# Editing a minibinder against an ArnR1-like protein

The target was an ArnR1-like winged helix-turn-helix domain-containing protein from unclassified Methanothrix.

Target sequence: MPSRRSRDQLVCIILTICLGEGATKTKIIYDAGLNFNTVKSYLGLLIRKGLIEVVQGDLIRYKTTPKGEKALRCLKELEAIYS

Starting binder: SPVEEEADFFRFMVQFMQESLAKRSGPAVEAAMREAGALRAKVEASVRAGRVDQPELVRLSREIVERNPSLFTPREVGIMRGELDAKARELAAQ

The predicted pose of the binder on its target:
């Protein structure tokens, strides 16, 4: 099984990329250095947990929700403790 | 829907090509942008028809990349090749 720490790191990365106005799947793949299937899987999880929402438009964007921002802050605080 | 799910990969590929090409200019870039646009139109027509020929779309996507590698950065080429190779393996396993 993958390490929970590695999963938490990827969640942090995706939530960060999707802050503000959000990001397309293309931007997430490019900026995170992740492949399409991995990004698809994480986006599915994060949407189900309410941490990311889908924004419809000419291009579909993924935007970190307020709950996602809170989760991101918690993950970053934990990382800082271990530093 | 299954047809929409199958199309999502190719919508990503086309969007990636177009965003990459938008960073550059020139007649070769314009021609490649038109190729990507034609591919997008084919993807959407396939969705409307209710059938996505994924092996054909992989082939057409690869042709655009391999005909135009100098129009992309090495990283962009690597991403596109890697994704197309992975999709081809996925399809072959079905």
């Amino acid at each position: 099984m993958p390490s929970r720490r590695s999963r938490d790191q990827l969640v942090c990365i995706i939530l960060t990329i999707c802050l503000g106005e959000g990001a397309t799947k293309t931007k997430i793949i490019y900026d995170a250095g992740l492949n399409f299937n991995t990004v698809k899987s994480y986006l599915g999880l994060l949407i189900r947990k309410g941490l990311i929402e889908v924004v419809q438009g000419d291009l579909i964007r993924y935007k970190t929700t307020p709950k996602g921002e809170k989760a991101l802050r918690c993950l970053k605080e934990l990382e800082a403790i271990y530093s | 829907s299954p047809v929409e799910e199958e199309a999502d990969f190719f919508r990503f590929m086309v969007q990636f090509m177009q965003e990459s090409l938008a960073k550059r200019s020139g007649p070769a870039v314009e021609a490649a942008m038109r190729e990507a646009g034609a591919l997008r139109a084919k993807v959407e027509a396939s969705v409307r028809a209710g059938r996505v020929d994924q092996p054909e779309l992989v082939r057409l996507s690869r042709e655009i990349v391999e005909r135009n590698p100098s129009l992309f950065t090495p990283r962009e080429v690597g991403i596109m090749r890697g994704e197309l190779d992975a999709k081809a393996r996925e399809l072959a396993a079905q």

All structures and binding effects described here come from computation, not measurement.

## R75K and E83F

In binder helix 4, R75 touched target Y30 and hydrogen-bonded to its backbone, while E83 touched target N35 and F36 and hydrogen-bonded to the F36 backbone. Predicted affinity fell far below that of the starting design, the first reference. The variant could not be placed reliably, perhaps because phenylalanine cannot replace glutamate's hydrogen bond.

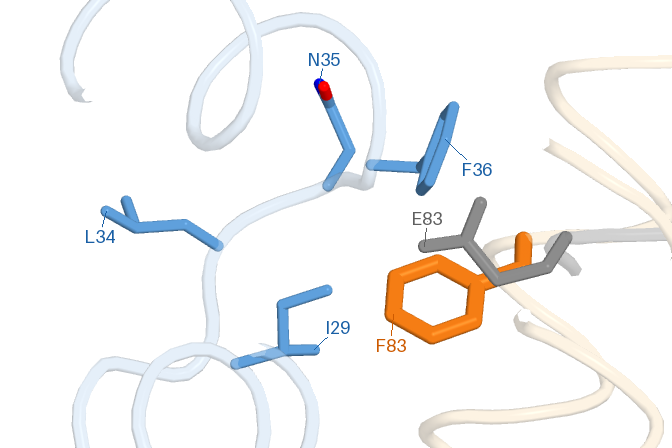
E83F beside target I29, L34, N35 and F36, with the old side chain gray, the new orange and target residues blue. These views use one predicted model apiece and draw its polar contacts as dashes; the description keeps to bonds found in a majority of the models.

## F16Y and E19K

In binder helix 1, F16 lay against target T26 and Y30, and E19 against T26. Modelling suggested poorer binding. Both new residues touched only Y30, and binder R75 lost its hold on that tyrosine. New polar contacts elsewhere apparently did not compensate.

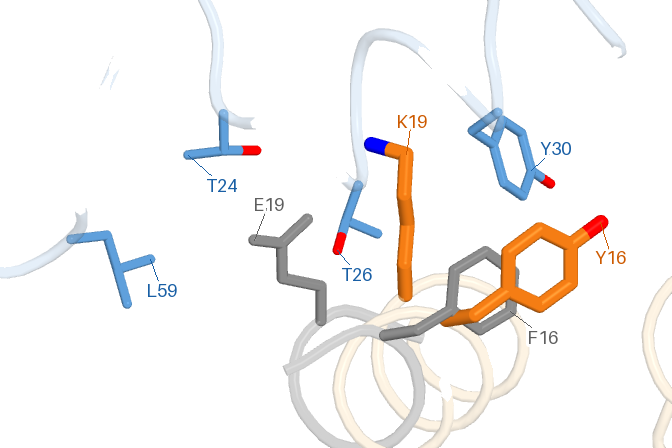
E19K and F16Y with target T24, T26, Y30 and L59.

## E5D and E19A

Binder E5 formed a salt bridge with target K40, and E19 met target T26. Estimated affinity stayed close to that of the reference, which was retained. Neither shorter residue kept a stable contact, suggesting that these interactions contributed little at this stage.

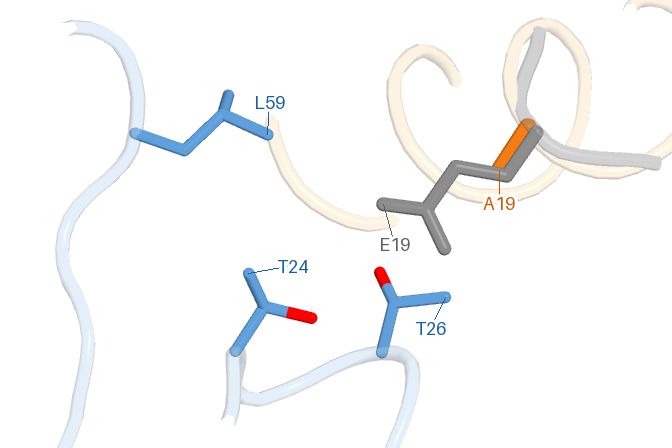
E19A near target T24, T26 and L59.

## R75F and E83S

These edits replaced the binder side chains bonded to the target backbone at Y30 and F36. The interface was predicted to bind far worse, and no dependable arrangement emerged. Phenylalanine offers no hydrogen-bond donor, and serine was probably too short to stand in for glutamate.

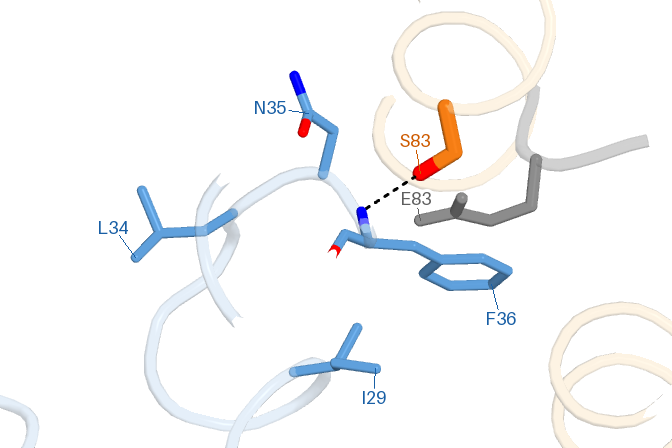
E83S with target I29, L34, N35 and F36.

## E19R and E76K

Binder E19 rested on target T26, while E76 only grazed target Y30. Computed affinity dropped sharply. R19 scarcely reached T26, although K76 settled against Y30 and binder Q15 hydrogen-bonded to T26. Two charge reversals may have been unwelcome near the target's lysines.

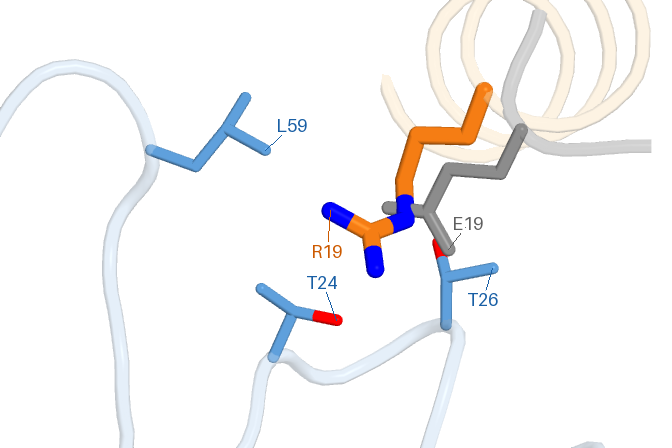
E19R near target T24, T26 and L59.

## D8Y and Q15W

In binder helix 1, D8 brushed target F36 and Q15 leaned on target L59. The calculation pointed to much poorer binding. The complex was too uncertain to assign contacts, but the large rings may have crowded the interface.

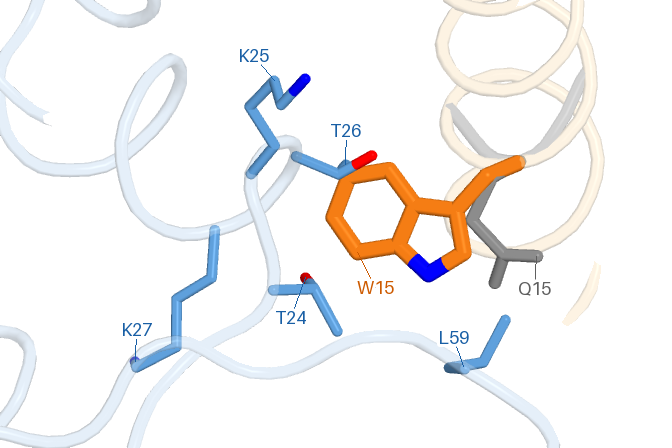
Q15W, overlaid on the reference pose, with target T24, K25, T26, K27 and L59.

## E30A and P55E

Binder E30, in helix 2, and P55, in helix 3, had no lasting target contact. Affinity was estimated to be about the same, and the reference stood. The replacements also stayed clear of the target, which probably explains the indifference.

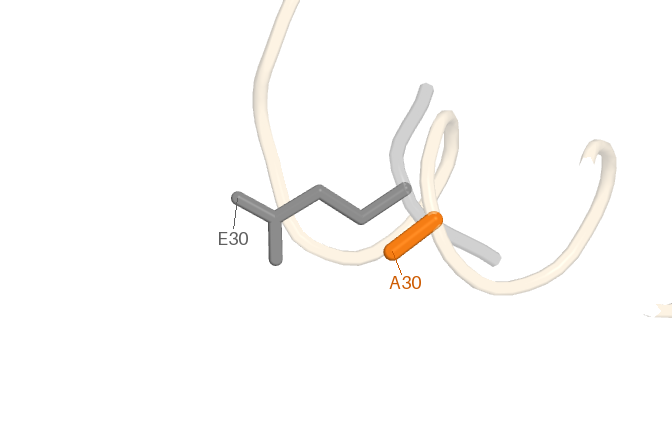
E30A, with no target residue close enough to draw.

## F16L and E83L

Binder F16 contacted target T26 and Y30, and E83 engaged target N35 and F36. The modelled interface bound far worse and had no trustworthy geometry. Losing an aromatic surface, a hydrogen-bond acceptor or both could account for this.

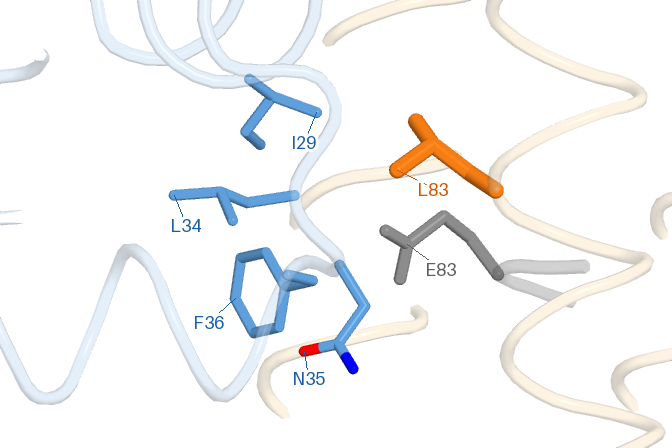
E83L beside target I29, L34, N35 and F36.

## F16Y and E83D

The same binder positions received gentler edits: an added hydroxyl near target T26 and Y30, and a shorter acid near target F36. Predicted affinity was far lower, with no reliable placement. Aspartate may not reach the target backbone, although F16Y had also appeared in an earlier weakened variant.

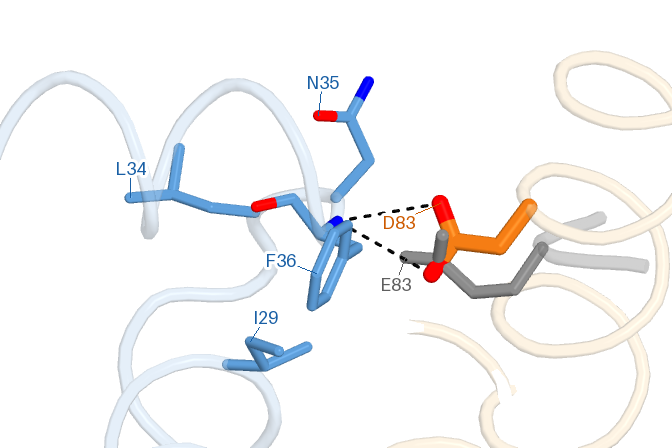
E83D with target I29, L34, N35 and F36.

## D8E and R75K

Binder D8 only skimmed target F36, while R75 held target Y30. Modelling suggested better binding, and this variant became the reference. E8 formed salt bridges with target K25 and K40 and lay against F36 and K40, while K75 preserved arginine's contacts. Glutamate's extra methylene plausibly brought its charge within reach, though neither edit was tested alone. The tolerance of R75K here also cast suspicion on E83F in the first variant.

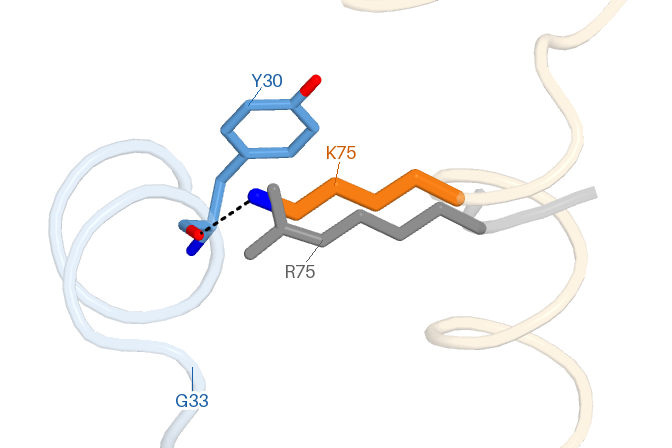
R75K near target Y30 and G33.

## E8M and K75W

Binder E8 bridged target K25 and K40, and K75 bonded to the target's Y30 backbone. Estimated affinity was far below that of the new reference. No credible binding mode was found. Methionine cannot form salt bridges, and tryptophan may have been too bulky to follow lysine's path.

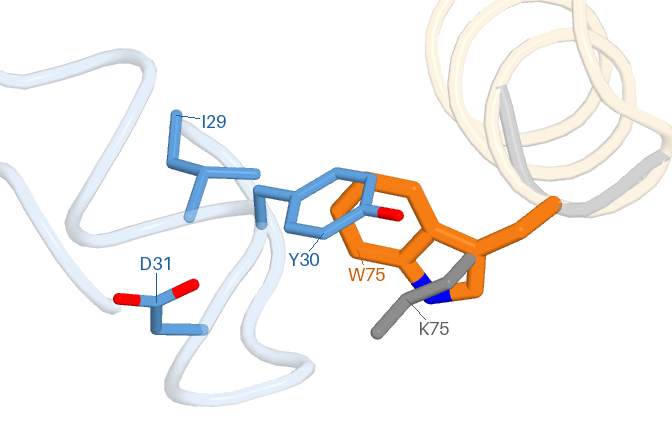
K75W, overlaid on the reference pose, with target I29, Y30 and D31.

## E5D and K75Q

Binder E5 paired with target K40, and K75 with the backbone of target Y30. The interface was expected to bind worse. D5 lost contact, while Q75 still touched Y30 and hydrogen-bonded to it, though no longer to its backbone. Since E5D had been tolerated alongside E19A, K75Q seemed the likelier cause, but the backgrounds differed.

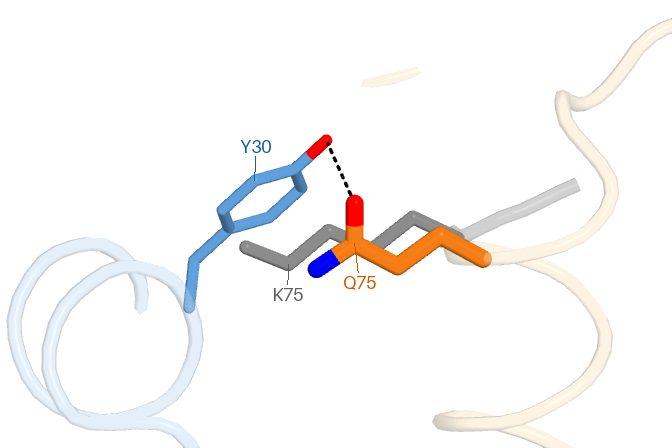
K75Q beside target Y30.

## V14A and F72Y

Neither binder V14, in helix 1, nor F72, in a loop, touched the target consistently. Predicted affinity rose, and both edits joined D8E and R75K in the reference. The new residues also lay outside the interface. However, binder E19 gained a hydrogen bond and close contact with target T24, while binder F12 and Q15 withdrew from target T26, and F16 from target Y30. Helix 1 may have shifted, but the contacts do not clearly explain the gain.

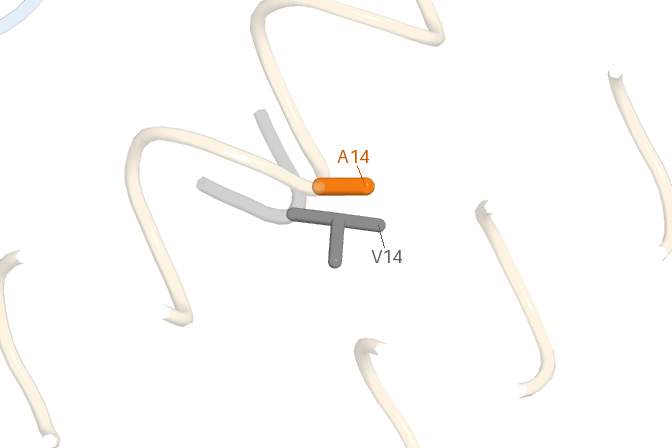
V14A, with no target residue near enough to show.

## E8Q and E90R

In this reference, binder E8 formed a salt bridge with target K40, and E90 in helix 4 grazed target N37. The calculation indicated poorer binding. Q8 only brushed target K25, F36 and K40, and R90 remained marginal. Glutamine matches glutamate in length, so the loss of negative charge probably mattered.

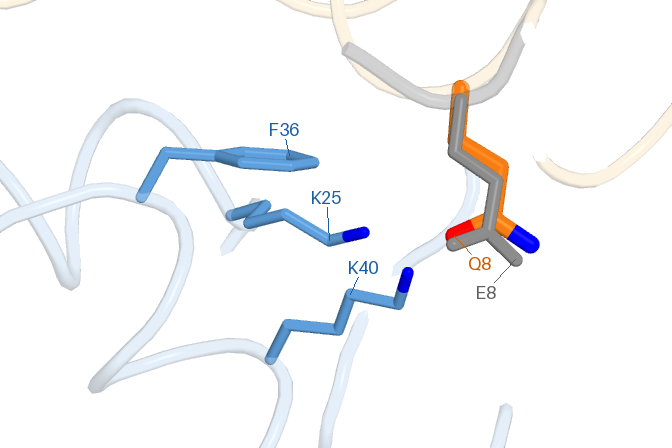
E8Q with target K25, F36 and K40.

## E8D and E19D

Binder E8 reached target K40, while E19 hydrogen-bonded to target T24 and T26 and touched L59. Affinity was estimated to be lower than the reference's. D8 lost the salt bridge and D19 kept only the T26 bond, although binder F12, Q15 and F16 regained their earlier contacts. With charge conserved, shorter reach was the likely problem.

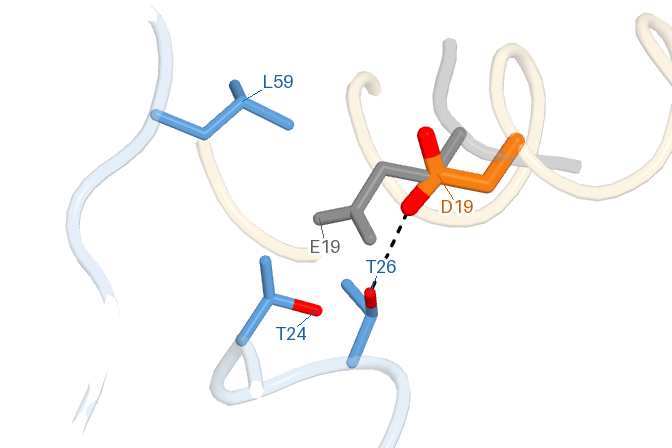
E19D near target T24, T26 and L59.

## E5D and F12Y

Binder E5 paired with target K40, and F12 nestled against target I29 and F36. The modelled interface bound much worse. D5 lost its salt bridge, yet Y12 kept both neighbours. Elsewhere, binder E8 and F16 gained contacts, while E19 left target L59. The contacts hardly explain so large a drop, but burying a hydroxyl among nonpolar groups might.

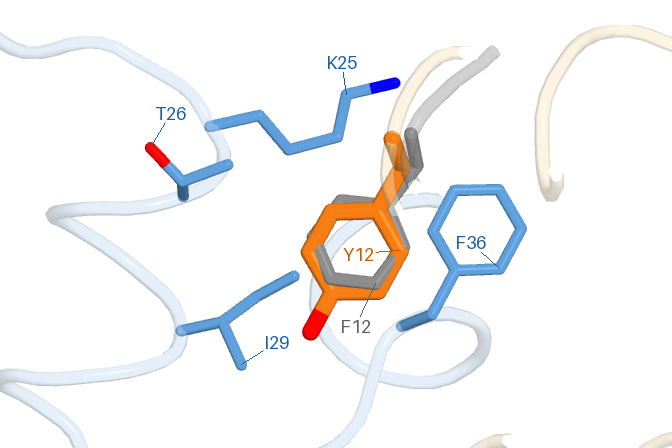
F12Y with target K25, T26, I29 and F36.

## F16R and I79P

Binder F16 rested on target T26, and I79 on target Y30. Computed affinity fell steeply, and the binder's position was uncertain. Proline probably disturbed helix 4, while arginine put a positive charge where a nonpolar ring had been.

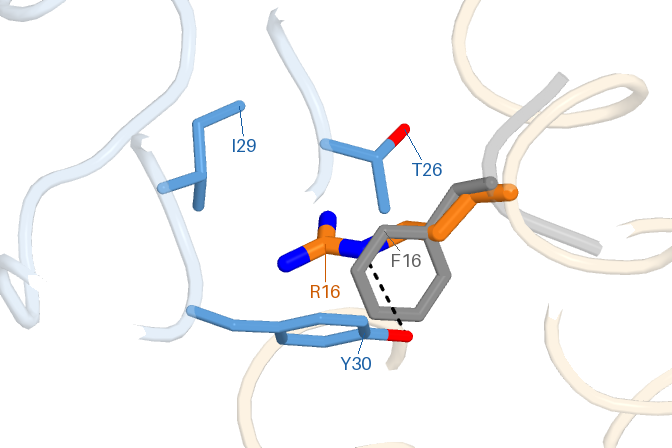
F16R beside target T26, I29 and Y30.

## E8D and F9Y

Binder E8 paired with target K40, and F9 lay against target F36. Modelling suggested far poorer binding. D8 merely grazed F36, while Y9 kept the ring contact. The lost salt bridge and a hydroxyl in a nonpolar setting may both have contributed.

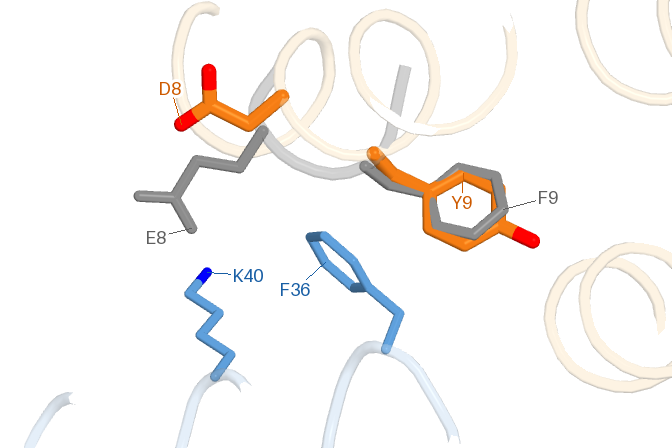
E8D and F9Y with target F36 and K40.

## The design carrying D8E, V14A, F72Y and R75K

The best design carried these four edits. Its interface was modelled with confidence, and it was predicted to bind far better than the start.

Final binder: SPVEEEAEFFRFMAQFMQESLAKRSGPAVEAAMREAGALRAKVEASVRAGRVDQPELVRLSREIVERNPSLYTPKEVGIMRGELDAKARELAAQ

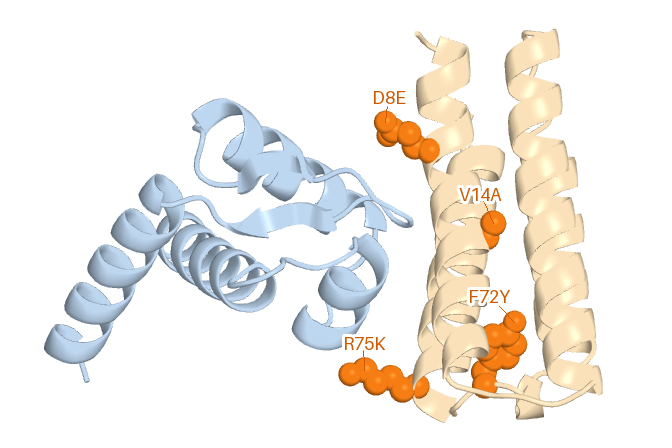
The final complex, with the target pale blue, the binder pale orange and side chains that differ from the start as orange spheres.

## What the target wants from a binder

On binder helix 1, the predictions favor phenylalanines at 9, 12 and 16, covering target F36, I29 and T26. Around them they favor long polar side chains: E8, and less certainly E5, for target K40; Q15 for target L59; and E19 for target T24 and T26.

On helix 4, they favor nonpolar I79 against target Y30 and two hydrogen bonds to the target backbone, one from lysine or arginine at 75 to Y30 and one between E83 and F36. Every variant that replaced E83 was predicted to bind far worse.

Because the edits came in pairs, individual preferences remain inferences. With that caution, the predictions argue against shortening the acids at 8, 19 and 83, making position 19 positive, adding hydroxyls to the interface phenylalanines, placing large rings at 8, 15 or 75, and putting proline in helix 4.